The nanobody covered a patch of RaiA, a bacterial ribosome-associated translation inhibitor, where two loops lay between neighbouring strands and helical segments. Hydrophobic side chains and accessible backbone groups shared this surface with a run of basic residues.

The target sequence was: MNITLSYKDVEHREPVEREIARHKTKLSRLLKRYAPDLVQVHGAFEKHPRRAQYEFSLNLSLPTGTLHANAQGPDLRTSVKEAFAELVRQLHKHQGKLRREHEWKRKRSRRAAGD

The starting nanobody was: EVQLVESGGGLVQTGDSLRLSCAASGSDLSDYGGAWFRQAPGKQRELVARVTIDDITNYADFAKVRFTISRDTAKQTVYLQMSSLRPEDTAVYYCAVADVYATYWGQGTQVTVSS

Structure prediction before any mutation:
Amino acid sequence: MNITLSYKDVEHREPVEREIARHKTKLSRLLKRYAPDLVQVHGAFEKHPRRAQYEFSLNLSLPTGTLHANAQGPDLRTSVKEAFAELVRQLHKHQGKLRREHEWKRKRSRRAAGD
Amino acid sequence: EVQLVESGGGLVQTGDSLRLSCAASGSDLSDYGGAWFRQAPGKQRELVARVTIDDITNYADFAKVRFTISRDTAKQTVYLQMSSLRPEDTAVYYCAVADVYATYWGQGTQVTVSS
Repeated sequence: MNITLSYKDVEHREPVEREIARHKTKLSRLLKRYAPDLVQVHGAFEKHPRRAQYEFSLNLSLPTGTLHANAQGPDLRTSVKEAFAELVRQLHKHQGKLRREHEWKRKRSRRAAGD
Repeated sequence: EVQLVESGGGLVQTGDSLRLSCAASGSDLSDYGGAWFRQAPGKQRELVARVTIDDITNYADFAKVRFTISRDTAKQTVYLQMSSLRPEDTAVYYCAVADVYATYWGQGTQVTVSS
């Protein structure tokens, strides 16, 4: 799984990269059914000095769709953690929907063939 | 079940163009991302290009300028347009698509580029 990162108004990237690494393993496990090169992740980290906020967004590009998560928080760790948590929640929902649709298509095909 | 059949490979000369086709059956290609991989003798399989259901594309560095991936959901086909072919492009080219359960592979088509 390839993760690309962009930064705005951030001087020290190493703490951001370390925090992202803490969440990458879980995300990779959830995505292991895809060949690694079929998944693209882009993260964007921004510091908002006027609002005293850190913002992290994630775009996950899957063969089956695109997911976007965004979070803001008072520090780097909170914004990254919450963005990943939101992305994982969306991914579970996305995969669950696709599985249910696949099961419905199989049932309809078997009924049509049987009728 | 999804079945993939590649075609359009063959023996060509340096500088030639070639269009590979990957016909998908047993499923609706509009619900799947598509990709092309290649494998030269003695090397690992590598991504050439991928396209998502949202038409987001990514290319390997060697392919960015010379190759174009596309898909036609009405014809249930994924294409790879290859231009300015070189001997190092000689490989078996594989089509792949992915859903929520798995990545599916074609049998491969040989491309041989002579100097």

Every structure and binding outcome here was predicted by computer, and none was measured. Numbering is sequential along each chain, with no antibody scheme applied.

At the start, the binder's CDR2 lay against target Q40, S61, P63 and T64, while framework residues F37 and L47 covered target L38 and D37. CDR3 reached from the target's R33 loop to its helix bearing Q95, L98, R99 and H102, and D31 in CDR1 formed a salt bridge with target K105.

The first mutant, G to A at position 33 in CDR1, was a far poorer predicted binder. The glycine had shared a backbone hydrogen bond with target P63, and with alanine the complex could not be modelled reliably. Such a close approach probably left no room even for a methyl group.

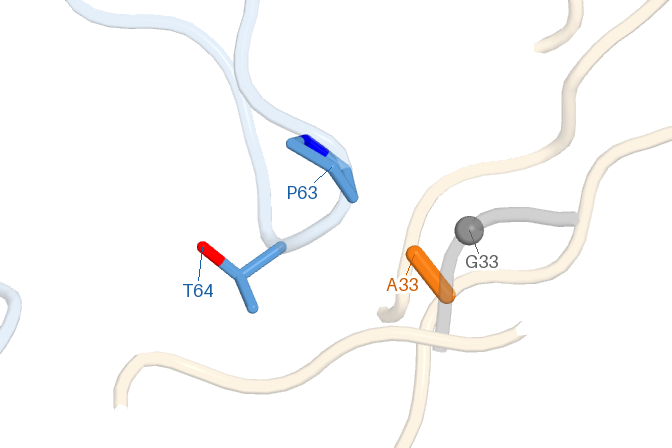
G to A at position 33 beside target P63 and T64, with the old residue gray, the new one orange and the target's residues blue. Here and below, any dashes link polar atoms that lie close in one sampled model; a bond that most other predictions lack is treated as absent in the text.

Changing R to V at position 50 in CDR2 also gave a far poorer predicted binder. Arginine had rested against target Q40 and hydrogen-bonded to S61, whereas the mutant found no convincing placement. A short, nonpolar valine presumably could supply neither the reach nor the hydrogen bond.

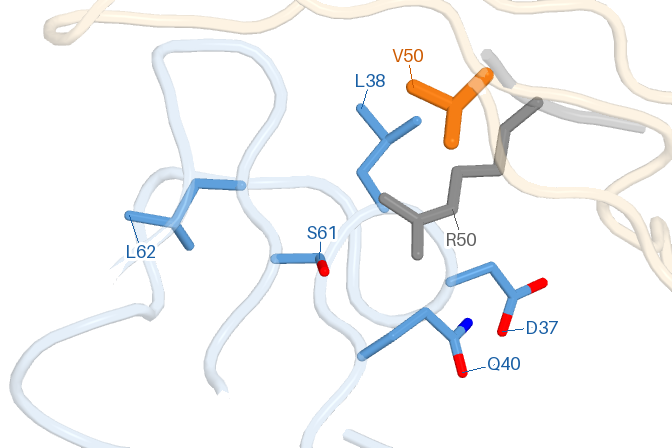
R to V at position 50, with target D37, L38, Q40, S61 and L62.

N to F at position 58 in CDR2 made a better predicted binder, which became the running best. Asparagine had leaned on target Q40, and the ring lay against S61 instead. Binder R50 gained packing on target L38 and S61 and a hydrogen bond to Q40, although binder T103 lost its bond to the target's A35 backbone. Some of the benefit may have come from a better-seated arginine.

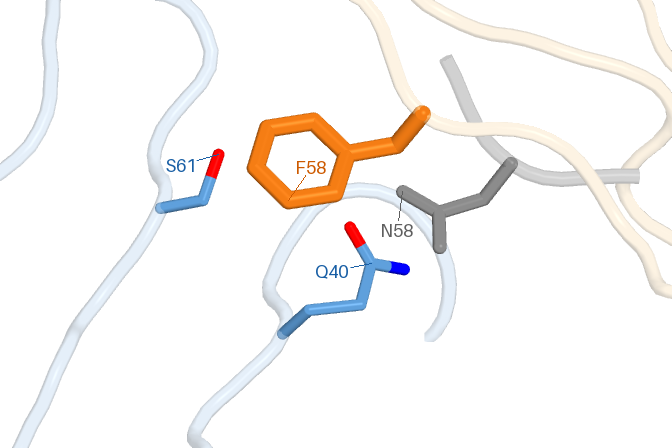
N to F at position 58, near target Q40 and S61.

With F to L at position 58, the nanobody was a poorer predicted binder, so phenylalanine stayed. Leucine met target Q40 instead of S61, and binder T103 lost contact with target L38. Hydrophobic character alone was apparently insufficient beside these polar residues.

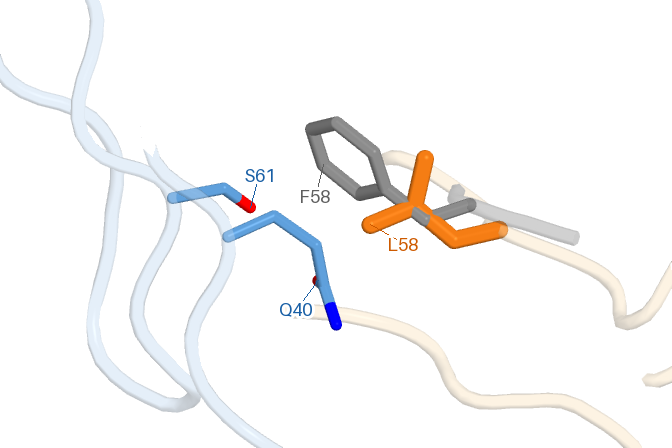
F to L at position 58, alongside target Q40 and S61.

Y to E at position 101 in CDR3 left predicted binding about the same and was not kept. Tyrosine had lain against target R99 and H102; glutamate made a salt bridge with R99 and a backbone hydrogen bond to target R33. Binder T103 again came away from target L38. Charge pairing seemed to compensate for the lost packing.

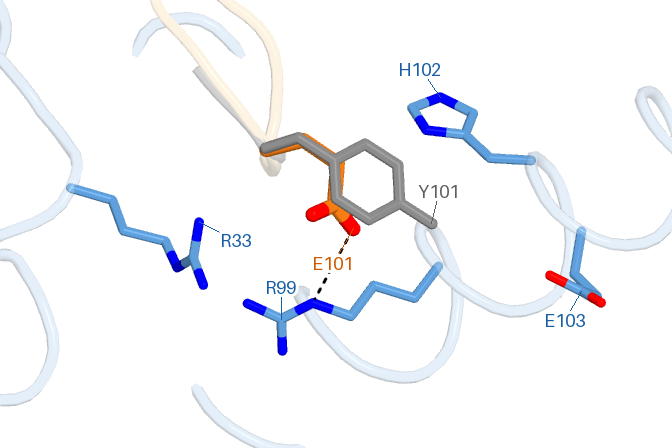
Y to E at position 101, among target R33, R99, H102 and E103.

A to Y at position 98 in CDR3 produced a much poorer predicted binder. The alanine methyl had sat against target P63, and no dependable complex emerged with tyrosine. The ring was most likely too large for that space.

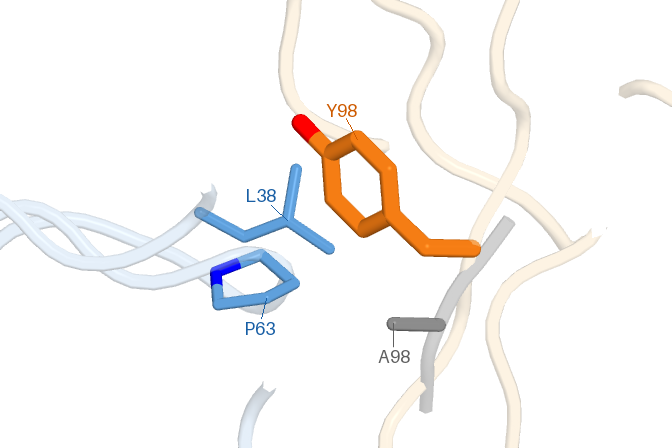
A to Y at position 98, with target L38 and P63.

Back in CDR1, the mutant carrying G to Y at position 33 was a far poorer predicted binder. Glycine only grazed target P63 in the running best, yet the mutant could not be placed with confidence. Together with the alanine result, this suggested a need for either glycine's small size or its backbone freedom.

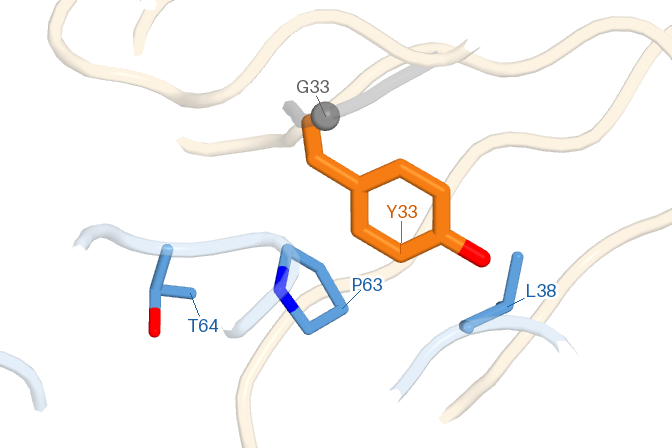
G to Y at position 33, near target L38, P63 and T64.

V to Q at position 100 in CDR3 gave a comparable predicted binder, and valine was retained. Valine had touched target Q95, L98 and R99 while its backbone bonded to R33. Glutamine lay against target Y34 and L98, and binder L47 and Y101 lost their packing on target D37 and R99, respectively. The contacts did not explain why these losses cost so little.

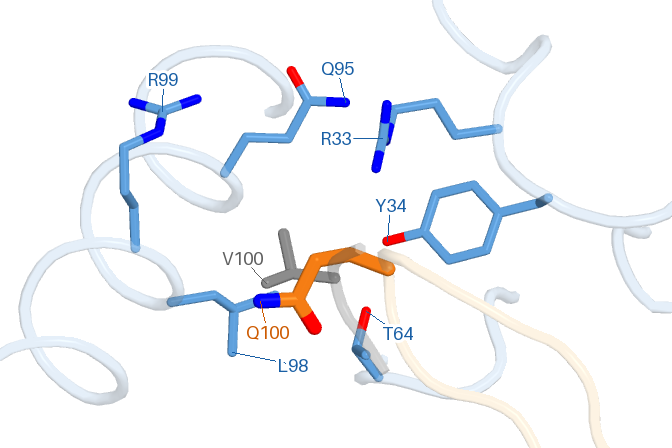
V to Q at position 100, amid target R33, Y34, Q95, L98 and R99.

V to L at position 100 was neither a better nor a poorer predicted binder, and the running best stood. Leucine preserved the backbone bond to target R33 and the packing on Q95, L98 and R99, so its extra carbon found no new partner.

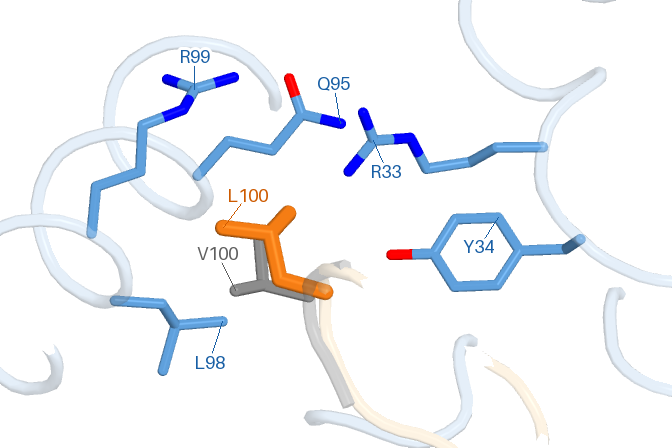
V to L at position 100, with target R33, Y34, Q95, L98 and R99.

Predicted binding also held level with F to S at position 58, which was not carried forward. Serine replaced the ring's contact on target S61 with a hydrogen bond to Q40. Binder T52 gained contact with target P63, and binder T103 traded target L38 for the A35 backbone, while binder R50 lost its packing and backbone bond at target S61. A small polar residue thus seemed to offer an equivalent arrangement.

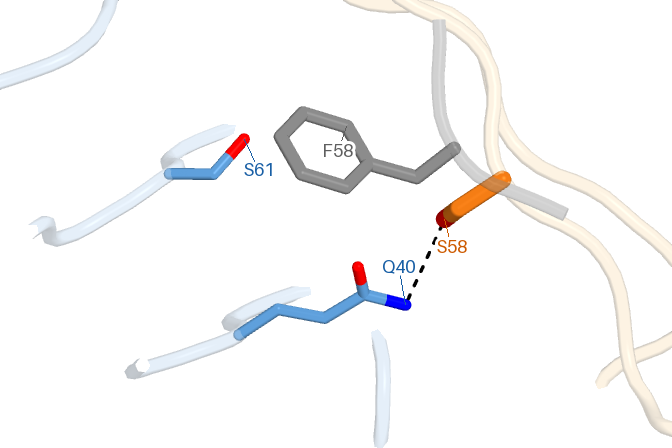
F to S at position 58, beside target Q40 and S61.

Mutating I to Y at position 53 in CDR2 yielded a far poorer predicted binder. Isoleucine had rested on target T64, its backbone bonded to that of P63, but the mutant had no reliable binding position. The bulky ring may have kept the two backbones apart.

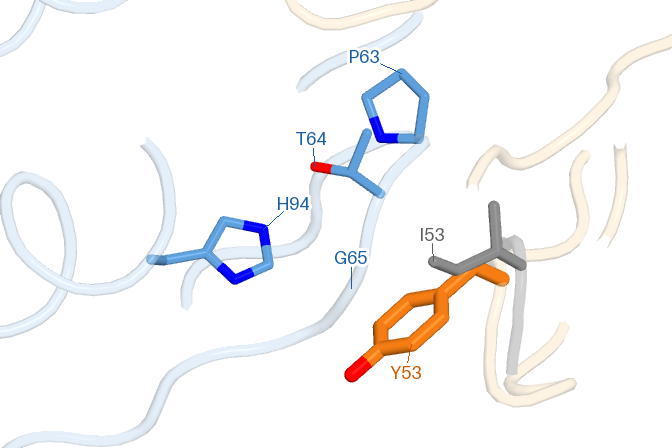
I to Y at position 53, with target P63, T64, G65 and H94.

D to N at position 99 in CDR3 gave a better predicted binder and joined F58 in the running best. Aspartate had only brushed target Y34 and T64. Asparagine made a backbone hydrogen bond to Y34, and binder A98 gained packing on that same tyrosine. Removing the charge while keeping the shape perhaps let the loop settle closer.

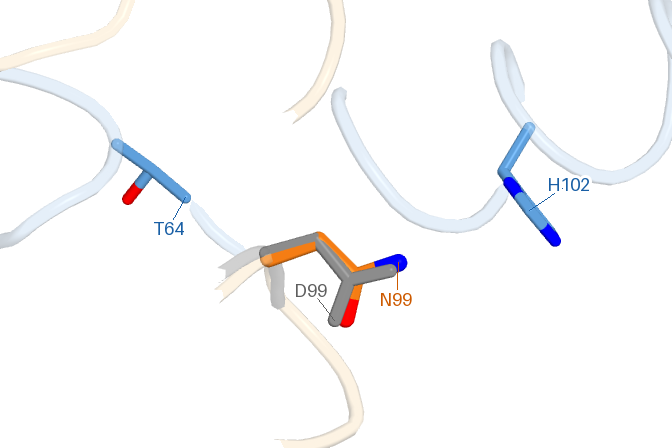
D to N at position 99, shown with target T64 and H102.

A to G at position 102 in CDR3 was a better predicted binder again, and was carried forward. Alanine had made no lasting contact, and glycine merely skimmed target R33 and Y34. However, binder T103 gained a hydrogen bond to the target's R33 backbone, while binder T52 lost contact with target G65. The benefit was plausibly indirect, with glycine freeing its neighbour to reach the target.

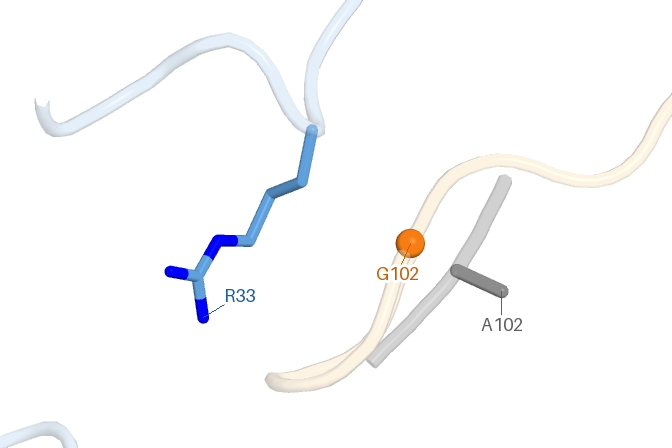
A to G at position 102, near target R33.

N to T at position 99 resulted in a much poorer predicted binder. Where asparagine had made its backbone bond to target Y34, threonine gave no trustworthy complex. Neutrality alone was evidently not enough, and branching next to the backbone may have distorted the loop.

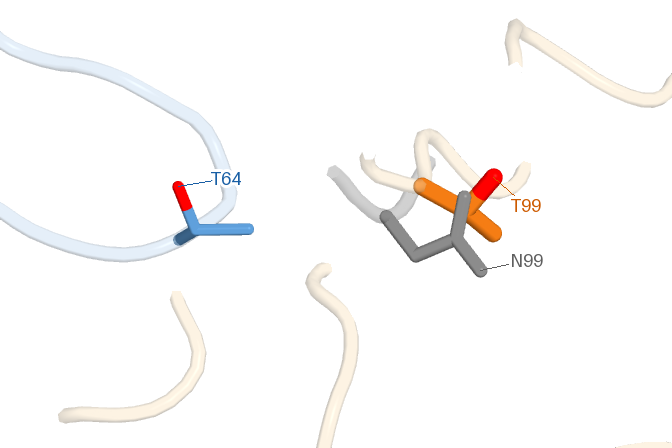
N to T at position 99, with target T64.

The mutant with R to N at position 50 was a poorer predicted binder. By now arginine touched target L38 and S61, bonded to both their backbones, and also hydrogen-bonded to Q40 and the S61 side chain. Asparagine kept only the L38 packing, and binder N99 lost its bond to target Y34. New contacts from binder T52 to target P63 and binder T103 to target A35 apparently could not replace that network.

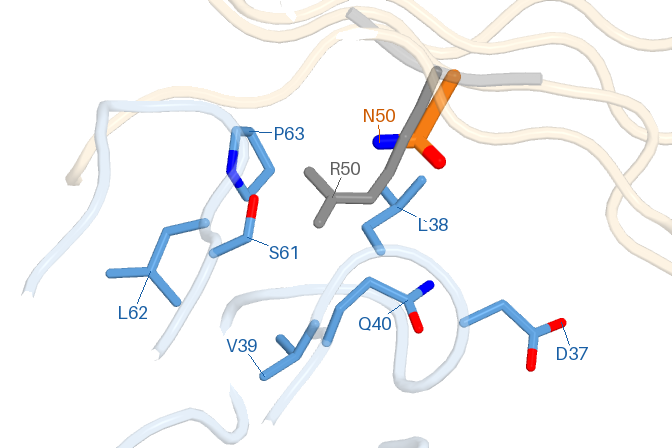
R to N at position 50, among target L38, Q40, S61 and P63.

D to I at position 54 in CDR2 made no real difference to predicted binding and was left behind. A glancing contact with target G65 became an equally faint one with T66, and binder T103 picked up target L38. The position looked too peripheral for its chemistry to matter much.

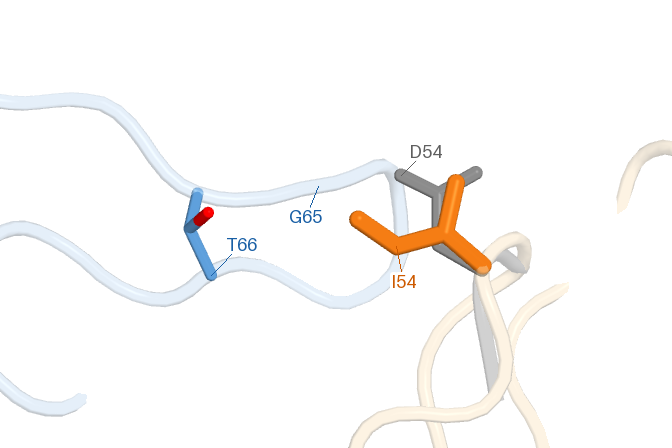
D to I at position 54, beside target G65 and T66.

Y to F at position 101 gave a similar predicted binder, so tyrosine remained. The ring still lay against target R99 and H102, and only the hydrogen bond to H102 disappeared, suggesting that the hydroxyl contributed little.

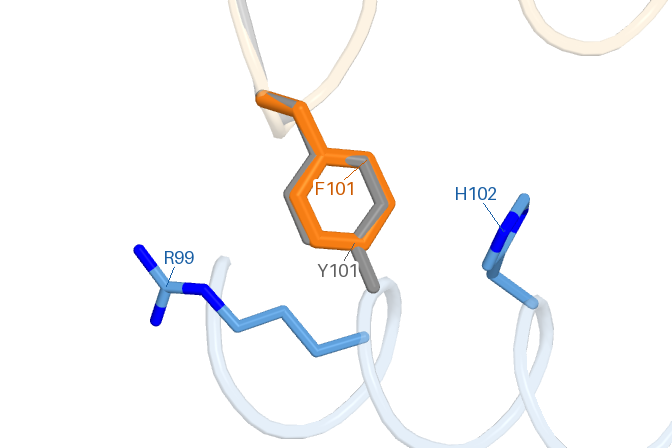
Y to F at position 101, with target R99 and H102.

After I to T at position 53, predicted binding was essentially unchanged, and isoleucine stayed. Threonine kept the backbone bond with target P63 and the packing on T64, adding a hydrogen bond to the T64 backbone. Set beside the tyrosine result, this implied that compact shape mattered more than polarity.

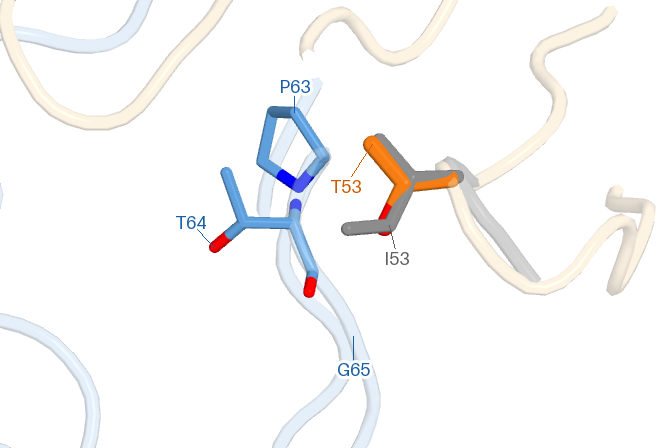
I to T at position 53, alongside target P63, T64 and G65.

The best design overall combined N to F at position 58, D to N at position 99 and A to G at position 102. It was a far better predicted binder than the start, with a confidently modelled interface in which binder F58 now rested on target Q40.

Its sequence was: EVQLVESGGGLVQTGDSLRLSCAASGSDLSDYGGAWFRQAPGKQRELVARVTIDDITFYADFAKVRFTISRDTAKQTVYLQMSSLRPEDTAVYYCAVANVYGTYWGQGTQVTVSS

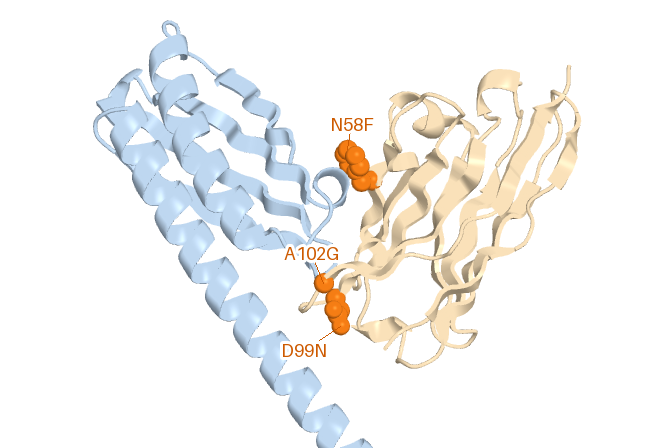
The whole final complex, with the target pale blue, the binder pale orange and the side chains that differ from the start as orange spheres.

Taken together, the predictions favored a binder whose backbone could closely approach the target loops carrying R33, Y34 and P63. On the binder, that meant glycine at 33, alanine at 98, a compact isoleucine or threonine at 53, asparagine at 99 and glycine at 102. They also favored arginine at binder position 50, long enough to hydrogen-bond across target L38, Q40 and S61, with phenylalanine or serine at binder position 58.

Against the target's helix the predictions were more permissive, accepting valine, leucine or glutamine at binder position 100 and an aromatic ring or glutamate at 101. Binder D31, F37, L47 and T103 also made contacts but were never varied. The changes to avoid, as modelled, were added bulk around target P63, a shorter side chain at binder position 50, leucine at 58 and threonine at 99.